The target was a histidine phosphatase family protein from Campylobacterales.

Target sequence: MKLPTIILLRHGQTLWNVEGRYQGQLNSDLTSLGKEQAKNNALKIVKNIEKFSLEQNAFKFFSSPLGRAKETAYIICDTLGLDRKNIIFDNNIQEVNYGIFEGKTKEFCKVTYAKEFQEREVNKWSYTLEGGESYETVTKRIHLWLERVKDEKVVILVAHEMINRALRGIYCSYDKKKMLKLRQKNDIVLKLENGQESIVE

Starting minibinder: MEELLEKLRKMSPEEFVEYMKEYFKEKGKEHVFEELYEAFKEEFLSGNEEVGEEFRKQFAELVLFEDDDDDV

A model of the two together, with the target as the first chain:
Amino acid sequence: MKLPTIILLRHGQTLWNVEGRYQGQLNSDLTSLGKEQAKNNALKIVKNIEKFSLEQNAFKFFSSPLGRAKETAYIICDTLGLDRKNIIFDNNIQEVNYGIFEGKTKEFCKVTYAKEFQEREVNKWSYTLEGGESYETVTKRIHLWLERVKDEKVVILVAHEMINRALRGIYCSYDKKKMLKLRQKNDIVLKLENGQESIVE
Amino acid sequence: MEELLEKLRKMSPEEFVEYMKEYFKEKGKEHVFEELYEAFKEEFLSGNEEVGEEFRKQFAELVLFEDDDDDV
Repeated sequence: MKLPTIILLRHGQTLWNVEGRYQGQLNSDLTSLGKEQAKNNALKIVKNIEKFSLEQNAFKFFSSPLGRAKETAYIICDTLGLDRKNIIFDNNIQEVNYGIFEGKTKEFCKVTYAKEFQEREVNKWSYTLEGGESYETVTKRIHLWLERVKDEKVVILVAHEMINRALRGIYCSYDKKKMLKLRQKNDIVLKLENGQESIVE
Repeated sequence: MEELLEKLRKMSPEEFVEYMKEYFKEKGKEHVFEELYEAFKEEFLSGNEEVGEEFRKQFAELVLFEDDDDDV
């Protein structure tokens, strides 16, 4: 399957990022820094607009429907001078559902759900927290989204750390070990193109 | 690990709670202390030996083996 060029963003910093809490399919507000990150990330896109072939709406703009991603997408859209109605929300690019970990700090989960925490650390691919999803489940719904966008030339996507990690692994054909170690800070914009990734400066 | 856990085991419940409180305060993470304390204070301070021992062990592991922030 030939894939589009994907300009890949993570939502801006949230209150729960600052507190070190699992968010998953729950939500917390962007911080003031998070809003600034969203604007600065959009300016990186503006700086590269000809290189990305983004002129005159030759692209699609997707976002996770979760509030932190939606607000980030709105800020980016405004900065690019686009109508917010152009944003396509898709449930398949929502963050991983962390189940019983959602809303809790990592430290709380490590102490309180020690068995579950350790079992997940040993096998993040298949292990499913109560009420949540595995990485395997996440990759299946990312494939559904990729099928939806397969005929696009360029896509802008605003999503989440775990979704972006899995998408990068699929797009770049990384093995599971590498995929699980990928990181994307809130202020990093990535370009996925021809099976490779690079940072947008 | 063994040295920290042995230190923690010698503390009274109240001494351990204060140690944990200061640990998170020094890291600017008082909210973590409050979250843990509220979840366990009844069982821990009542002297439940199994809960107390397991909690001290998990806290010691948390102190000694700080993971990279890969999921939060």

Every structure and binding effect described here was predicted by computation, not measured.

The first mutant, p.Lys29Glu/p.Glu35Ser/p.Glu61Val, was predicted to bind far worse than the starting design and could not be placed reliably. Binder Lys29 and Glu35 had formed salt bridges with target Glu107 and Arg21, respectively, while binder Glu61 only grazed the surface. Losing both bridges was a plausible cause, though the replacements could not be judged separately.

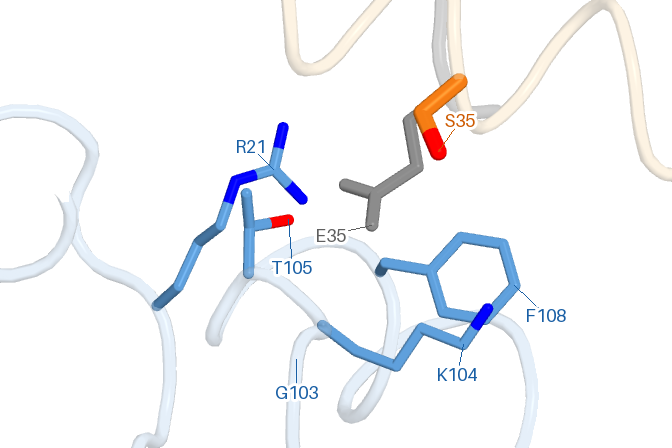
Binder p.Glu35Ser, overlaid on the earlier pose near target Arg21, Thr105 and Phe108, with the old side chain gray, the new one orange and target residues blue. These views use one predicted model apiece and draw its polar contacts as dashes; some don't hold up in repeat predictions, and the text doesn't count them.

A large predicted loss followed p.Glu35Arg, and the binding mode became uncertain. From helix 3, binder Glu35 had paired with target Arg21, hydrogen-bonded to target Thr105 and rested against target Phe108. Reversing its charge probably turned attraction to Arg21 into repulsion.

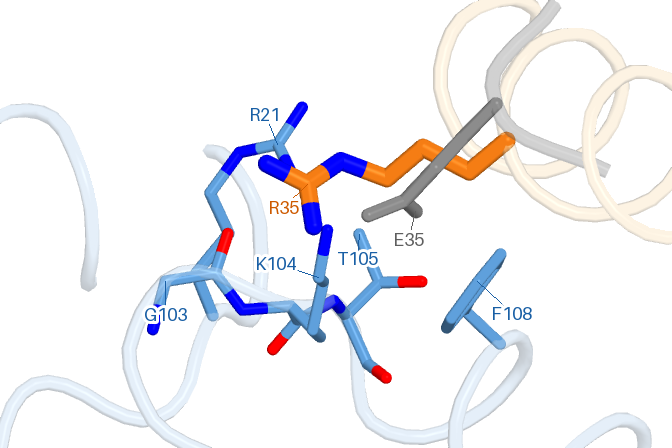
Binder p.Glu35Arg, overlaid on the earlier pose near target Arg21, Thr105 and Phe108.

Mutant p.Gln58Phe/p.Leu62Phe/p.Asp67Ile was computed to be strongly unfavorable, with no dependable placement. In binder helix 4, Gln58 had touched target Val111 and Ala114, and Leu62 had touched target Glu107. In the binder's tail, Asp67 had paired with target Lys110. Either the added bulk or the missing charge could have been responsible.

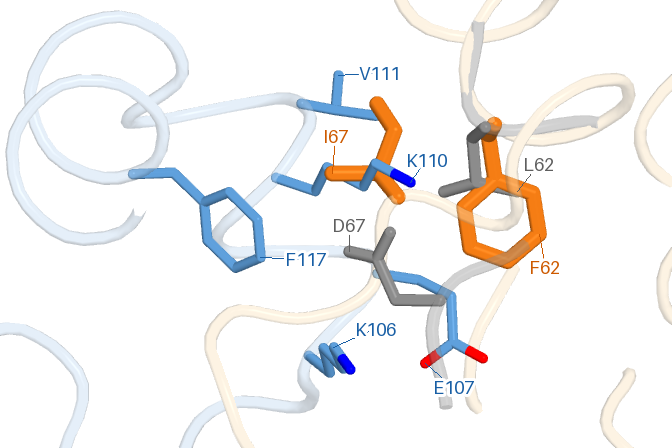
Binder p.Leu62Phe/p.Asp67Ile, overlaid on the earlier pose near target Glu107, Lys110 and Val111.

With p.Phe55Gln, the design was predicted to bind worse. The phenylalanine in helix 4 had leaned on target Val111, whereas glutamine made no lasting contact. Binder Phe40 and Phe59 now reached Val111, but binder Gln58 lost its packing, suggesting that the hydrophobic ring had helped seat this helix.

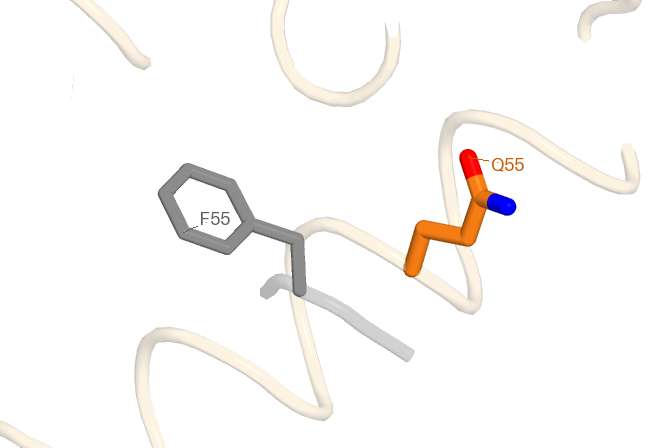
Binder p.Phe55Gln, with the old binder overlaid on the new pose and no target residue close enough to draw.

The replacement p.Val32Asp gave a large predicted loss and left the pose unresolved. Binder Val32, in helix 3, had nestled against target Thr105 and Glu107. Aspartate probably sacrificed that packing while bringing a negative charge close to the glutamate.

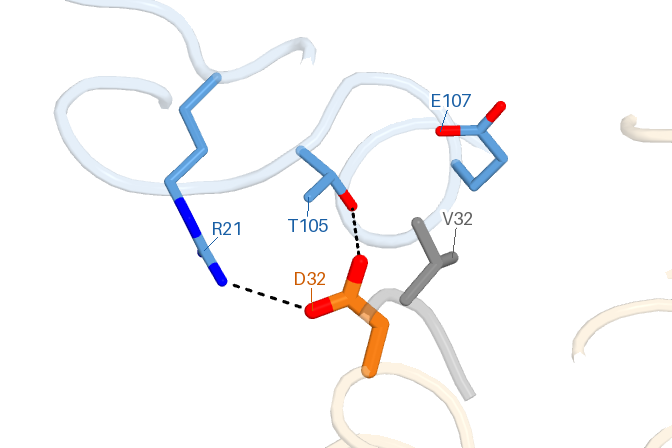
Binder p.Val32Asp with target Arg21, Thr105 and Glu107.

For p.His31Ser, predicted binding was far worse, and no trustworthy pose emerged. Binder His31, in helix 3, had lain against target Glu19 and hydrogen-bonded to its backbone. Serine was presumably too short to do the same.

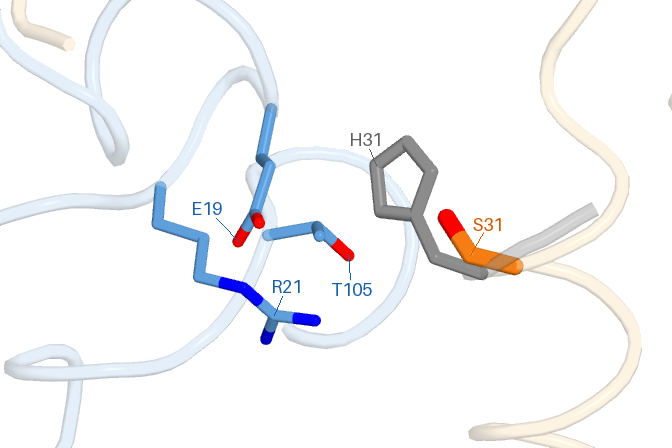
Binder p.His31Ser with target Glu19, Arg21 and Thr105.

The combination p.Lys29Arg/p.Leu36Pro/p.Phe65Val was computed to be highly unfavorable and could not be positioned with confidence. Binder Leu36 had contacted target Phe108 and Val111, and proline could have distorted helix 3 there. Arginine kept the charge facing target Glu107, and binder Phe65 had bonded to target Lys110 through its backbone, so proline was the likeliest cause, though not an isolated one.

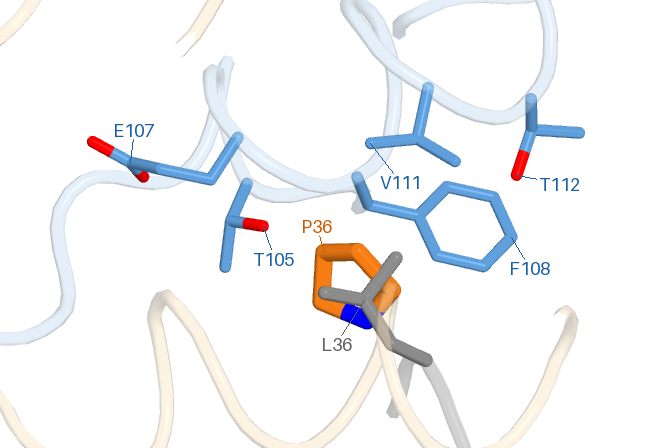
Binder p.Leu36Pro with target Phe108, Val111 and Thr112.

Mutant p.Gln58Glu produced a predicted loss. Glutamate still touched target Val111 and Ala114, but backbone hydrogen bonds from binder Phe65 and Asp71 to target Lys110 and Tyr98, respectively, disappeared. A charge may have been poorly suited to this small nonpolar patch.

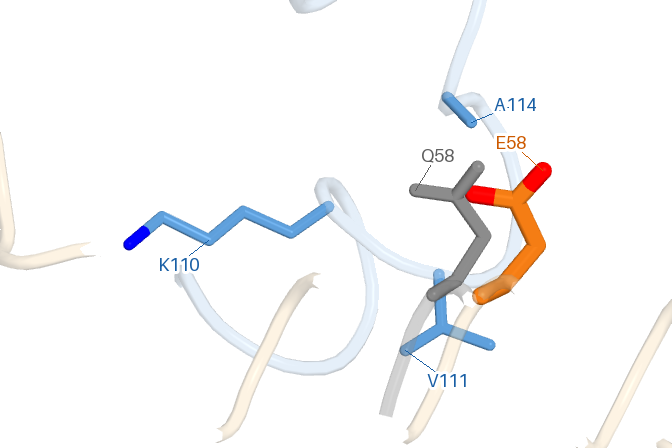
Binder p.Gln58Glu with target Lys110, Val111 and Ala114.

Mutant p.Gln58Asn brought a predicted gain and became the current lead. Asparagine kept the packing against target Val111 and Ala114 and added a hydrogen bond to the Val111 backbone, while binder Phe24 reached target Glu107. The shorter, neutral side chain apparently held its amide at a more suitable distance.

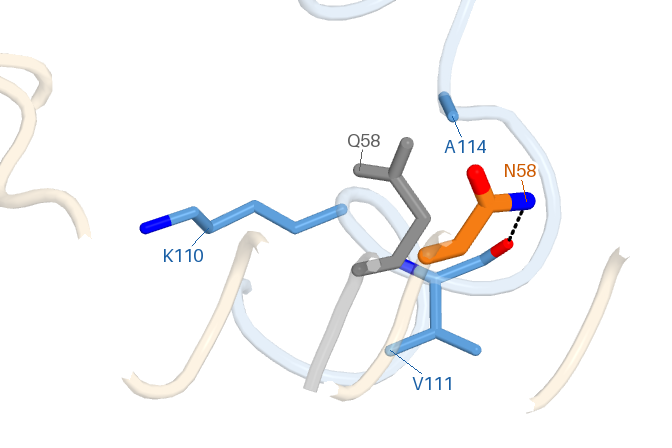
Binder p.Gln58Asn with target Lys110, Val111 and Ala114.

Adding p.Leu36Tyr/p.Phe40Leu/p.Asp69Glu to the current lead made predicted binding far worse and the pose unreliable. Binder Leu36 and Phe40 had covered target Phe108, Val111 and Thr112. In the tail, binder Asp69 had hydrogen-bonded to target Tyr22 and bridged to target Arg120 and Lys124. Altered side-chain sizes could have disturbed either region.

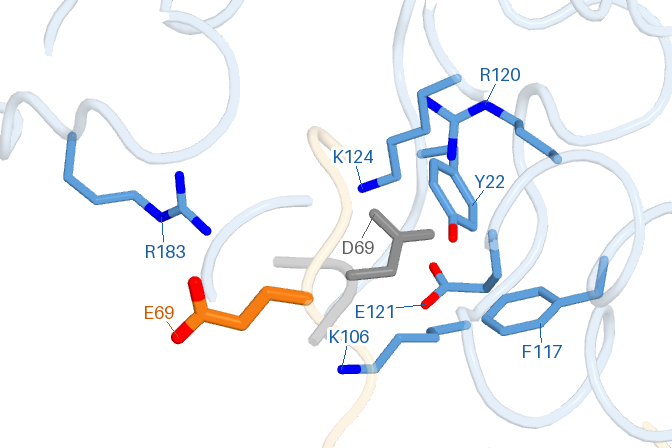
Binder p.Asp69Glu, overlaid on the earlier pose near target Tyr22, Arg120 and Lys124.

Tried again, now alongside binder Asn58, p.His31Ser was computed to be unfavorable. Serine lost touch with target Glu19, binder Val32 left target Glu107, and binder Glu35 stopped hydrogen-bonding to target Thr105. The histidine seemed to have steadied this part of helix 3.

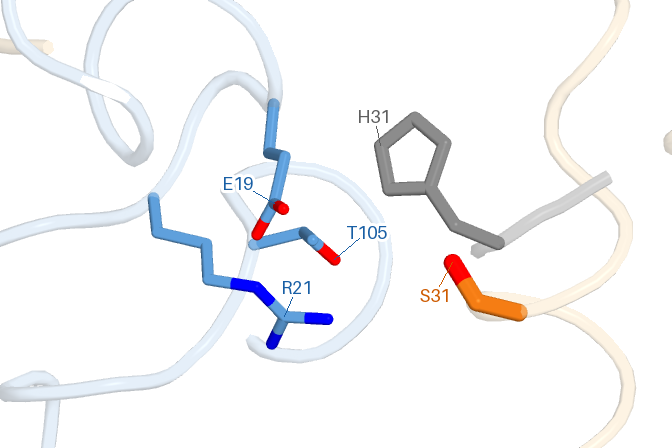
Binder p.His31Ser beside target Glu19, Arg21 and Thr105.

The p.Phe44Leu mutant was predicted to bind worse. Neither side chain at this helix 3 position made a persistent target contact, so the effect was probably indirect. Binder Glu35 lost its contacts with target Thr105 while binder Phe40 and Phe59 met target Val111, shifts that did not clearly explain the result.

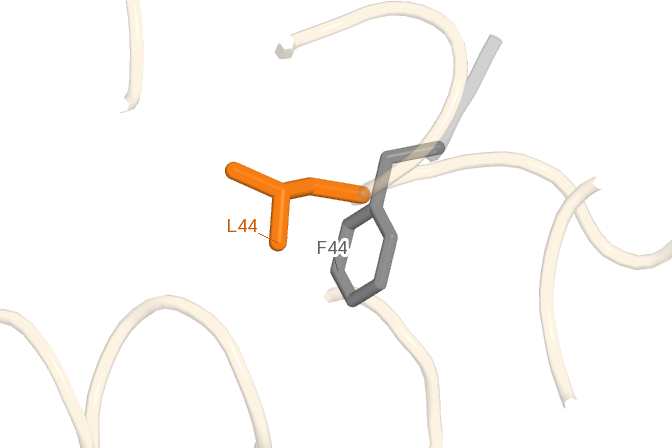
Binder p.Phe44Leu, with the old binder overlaid on the new pose and no target residue near enough to show.

The replacement p.Phe65Tyr was computed to be roughly neutral and was not kept. This binder loop residue hydrogen-bonded to target Lys110 through its backbone both before and after, which likely explained why an added hydroxyl mattered little.

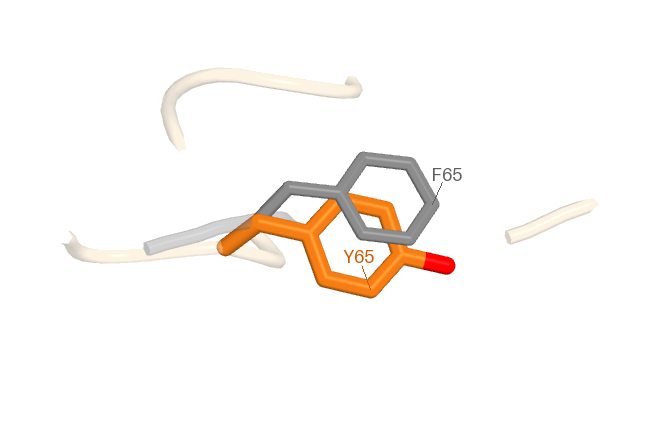
Binder p.Phe65Tyr, with no target residue close enough to draw.

With p.Leu36Gln came a large predicted loss. Glutamine hydrogen-bonded to target Thr105 and the backbone of target Gly103, but gave up leucine's contact with target Val111. Binder His31 and Val32 also parted from target Glu19 and Glu107, respectively. The new polar bonds apparently could not make up for the lost packing.

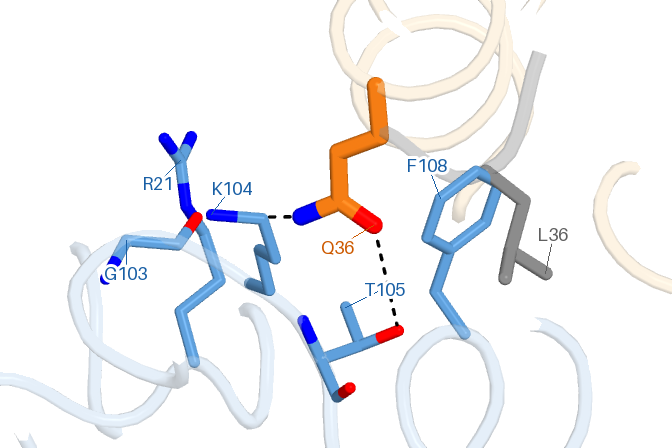
Binder p.Leu36Gln near target Gly103, Thr105 and Phe108, with the old binder overlaid on the new pose.

Mutant p.Asn58Tyr was predicted to bind far worse. Tyrosine still lay against target Val111 and Ala114, but the hydrogen bond to the Val111 backbone vanished, as did the contact between binder Phe24 and target Glu107. The site seemed to reward a compact amide over a large ring.

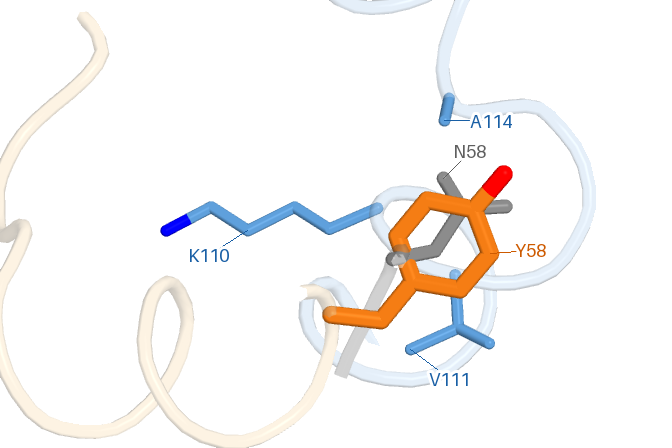
Binder p.Asn58Tyr with target Lys110, Val111 and Ala114.

Together, p.Phe24Ile/p.Glu35Arg/p.Asn58Asp were computed to be strongly unfavorable, leaving the binder's placement in doubt. They removed the helix 2 ring touching target Glu107, reversed the charge facing target Arg21, and replaced the amide bonded to target Val111. The charge reversal had already caused a large predicted loss alone and may have sufficed here.

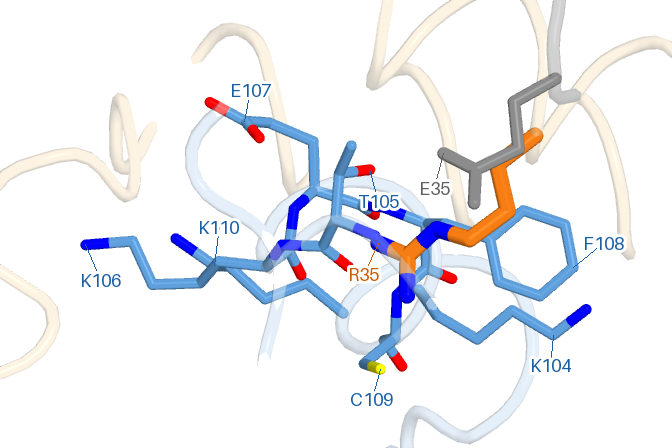
Binder p.Glu35Arg, overlaid on the earlier pose near target Thr105, Glu107 and Phe108.

The combination p.Tyr23Trp/p.Phe40His/p.Phe44Leu was predicted to bind better and became the current lead. Binder His40 kept the packing against target Thr112 and added a hydrogen bond to it, while binder positions 23 (helix 2) and 44 still lacked stable target contacts. Binder Asp71 gained a hydrogen bond to target Tyr135, although binder Glu35 let go of target Thr105. No single replacement could be credited, and p.Phe44Leu alone had been a predicted loss.

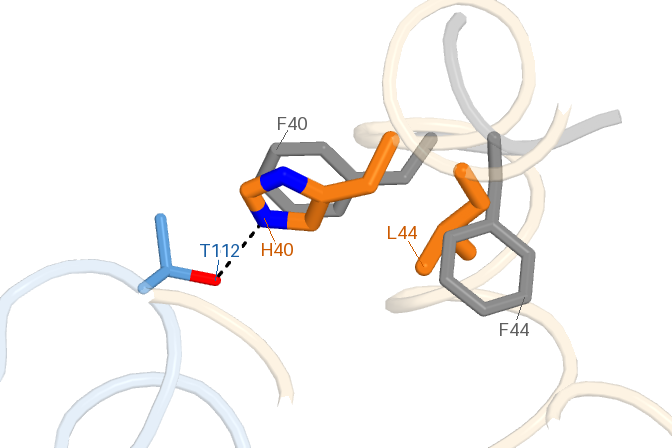
Binder p.Phe40His/p.Phe44Leu with target Thr112.

The best design overall carried p.Tyr23Trp/p.Phe40His/p.Phe44Leu/p.Gln58Asn. It had a confidently modelled interface and was predicted to bind far better than the starting design.

Final sequence: MEELLEKLRKMSPEEFVEYMKEWFKEKGKEHVFEELYEAHKEELLSGNEEVGEEFRKNFAELVLFEDDDDDV

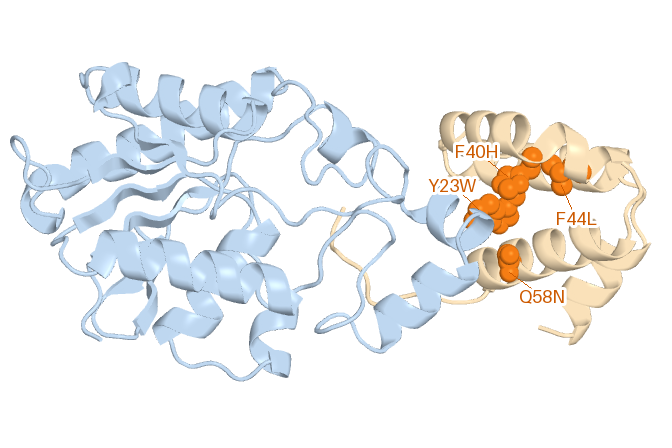
The final complex, with the target pale blue, the binder pale orange and the side chains that differ from the start as orange spheres.

Taken together, the predictions favored nonpolar packing along the target's Thr105 to Ala114 stretch, supplied by binder Val32, Leu36 and Phe55. They also favored a short, neutral amide at binder position 58 to reach the target Val111 backbone, and an acid at binder position 35 facing target Arg21. Binder His40 offered a polar partner for target Thr112, but was tested only in combination. In the final model, binder Lys29 paired with target Glu107, and the binder's aspartate-rich tail met target Lys106, Lys110, Arg120, Lys124, Arg165 and Arg183, although no single replacement tested those charges.

The predictions disfavored the polar or charged replacements tried at binder positions 32, 36 and 55, a positive charge at 35, an acid or bulky ring at 58, and serine at 31. An added hydrogen bond accompanied a predicted gain when the residue also kept its packing, but not when it gave that packing up.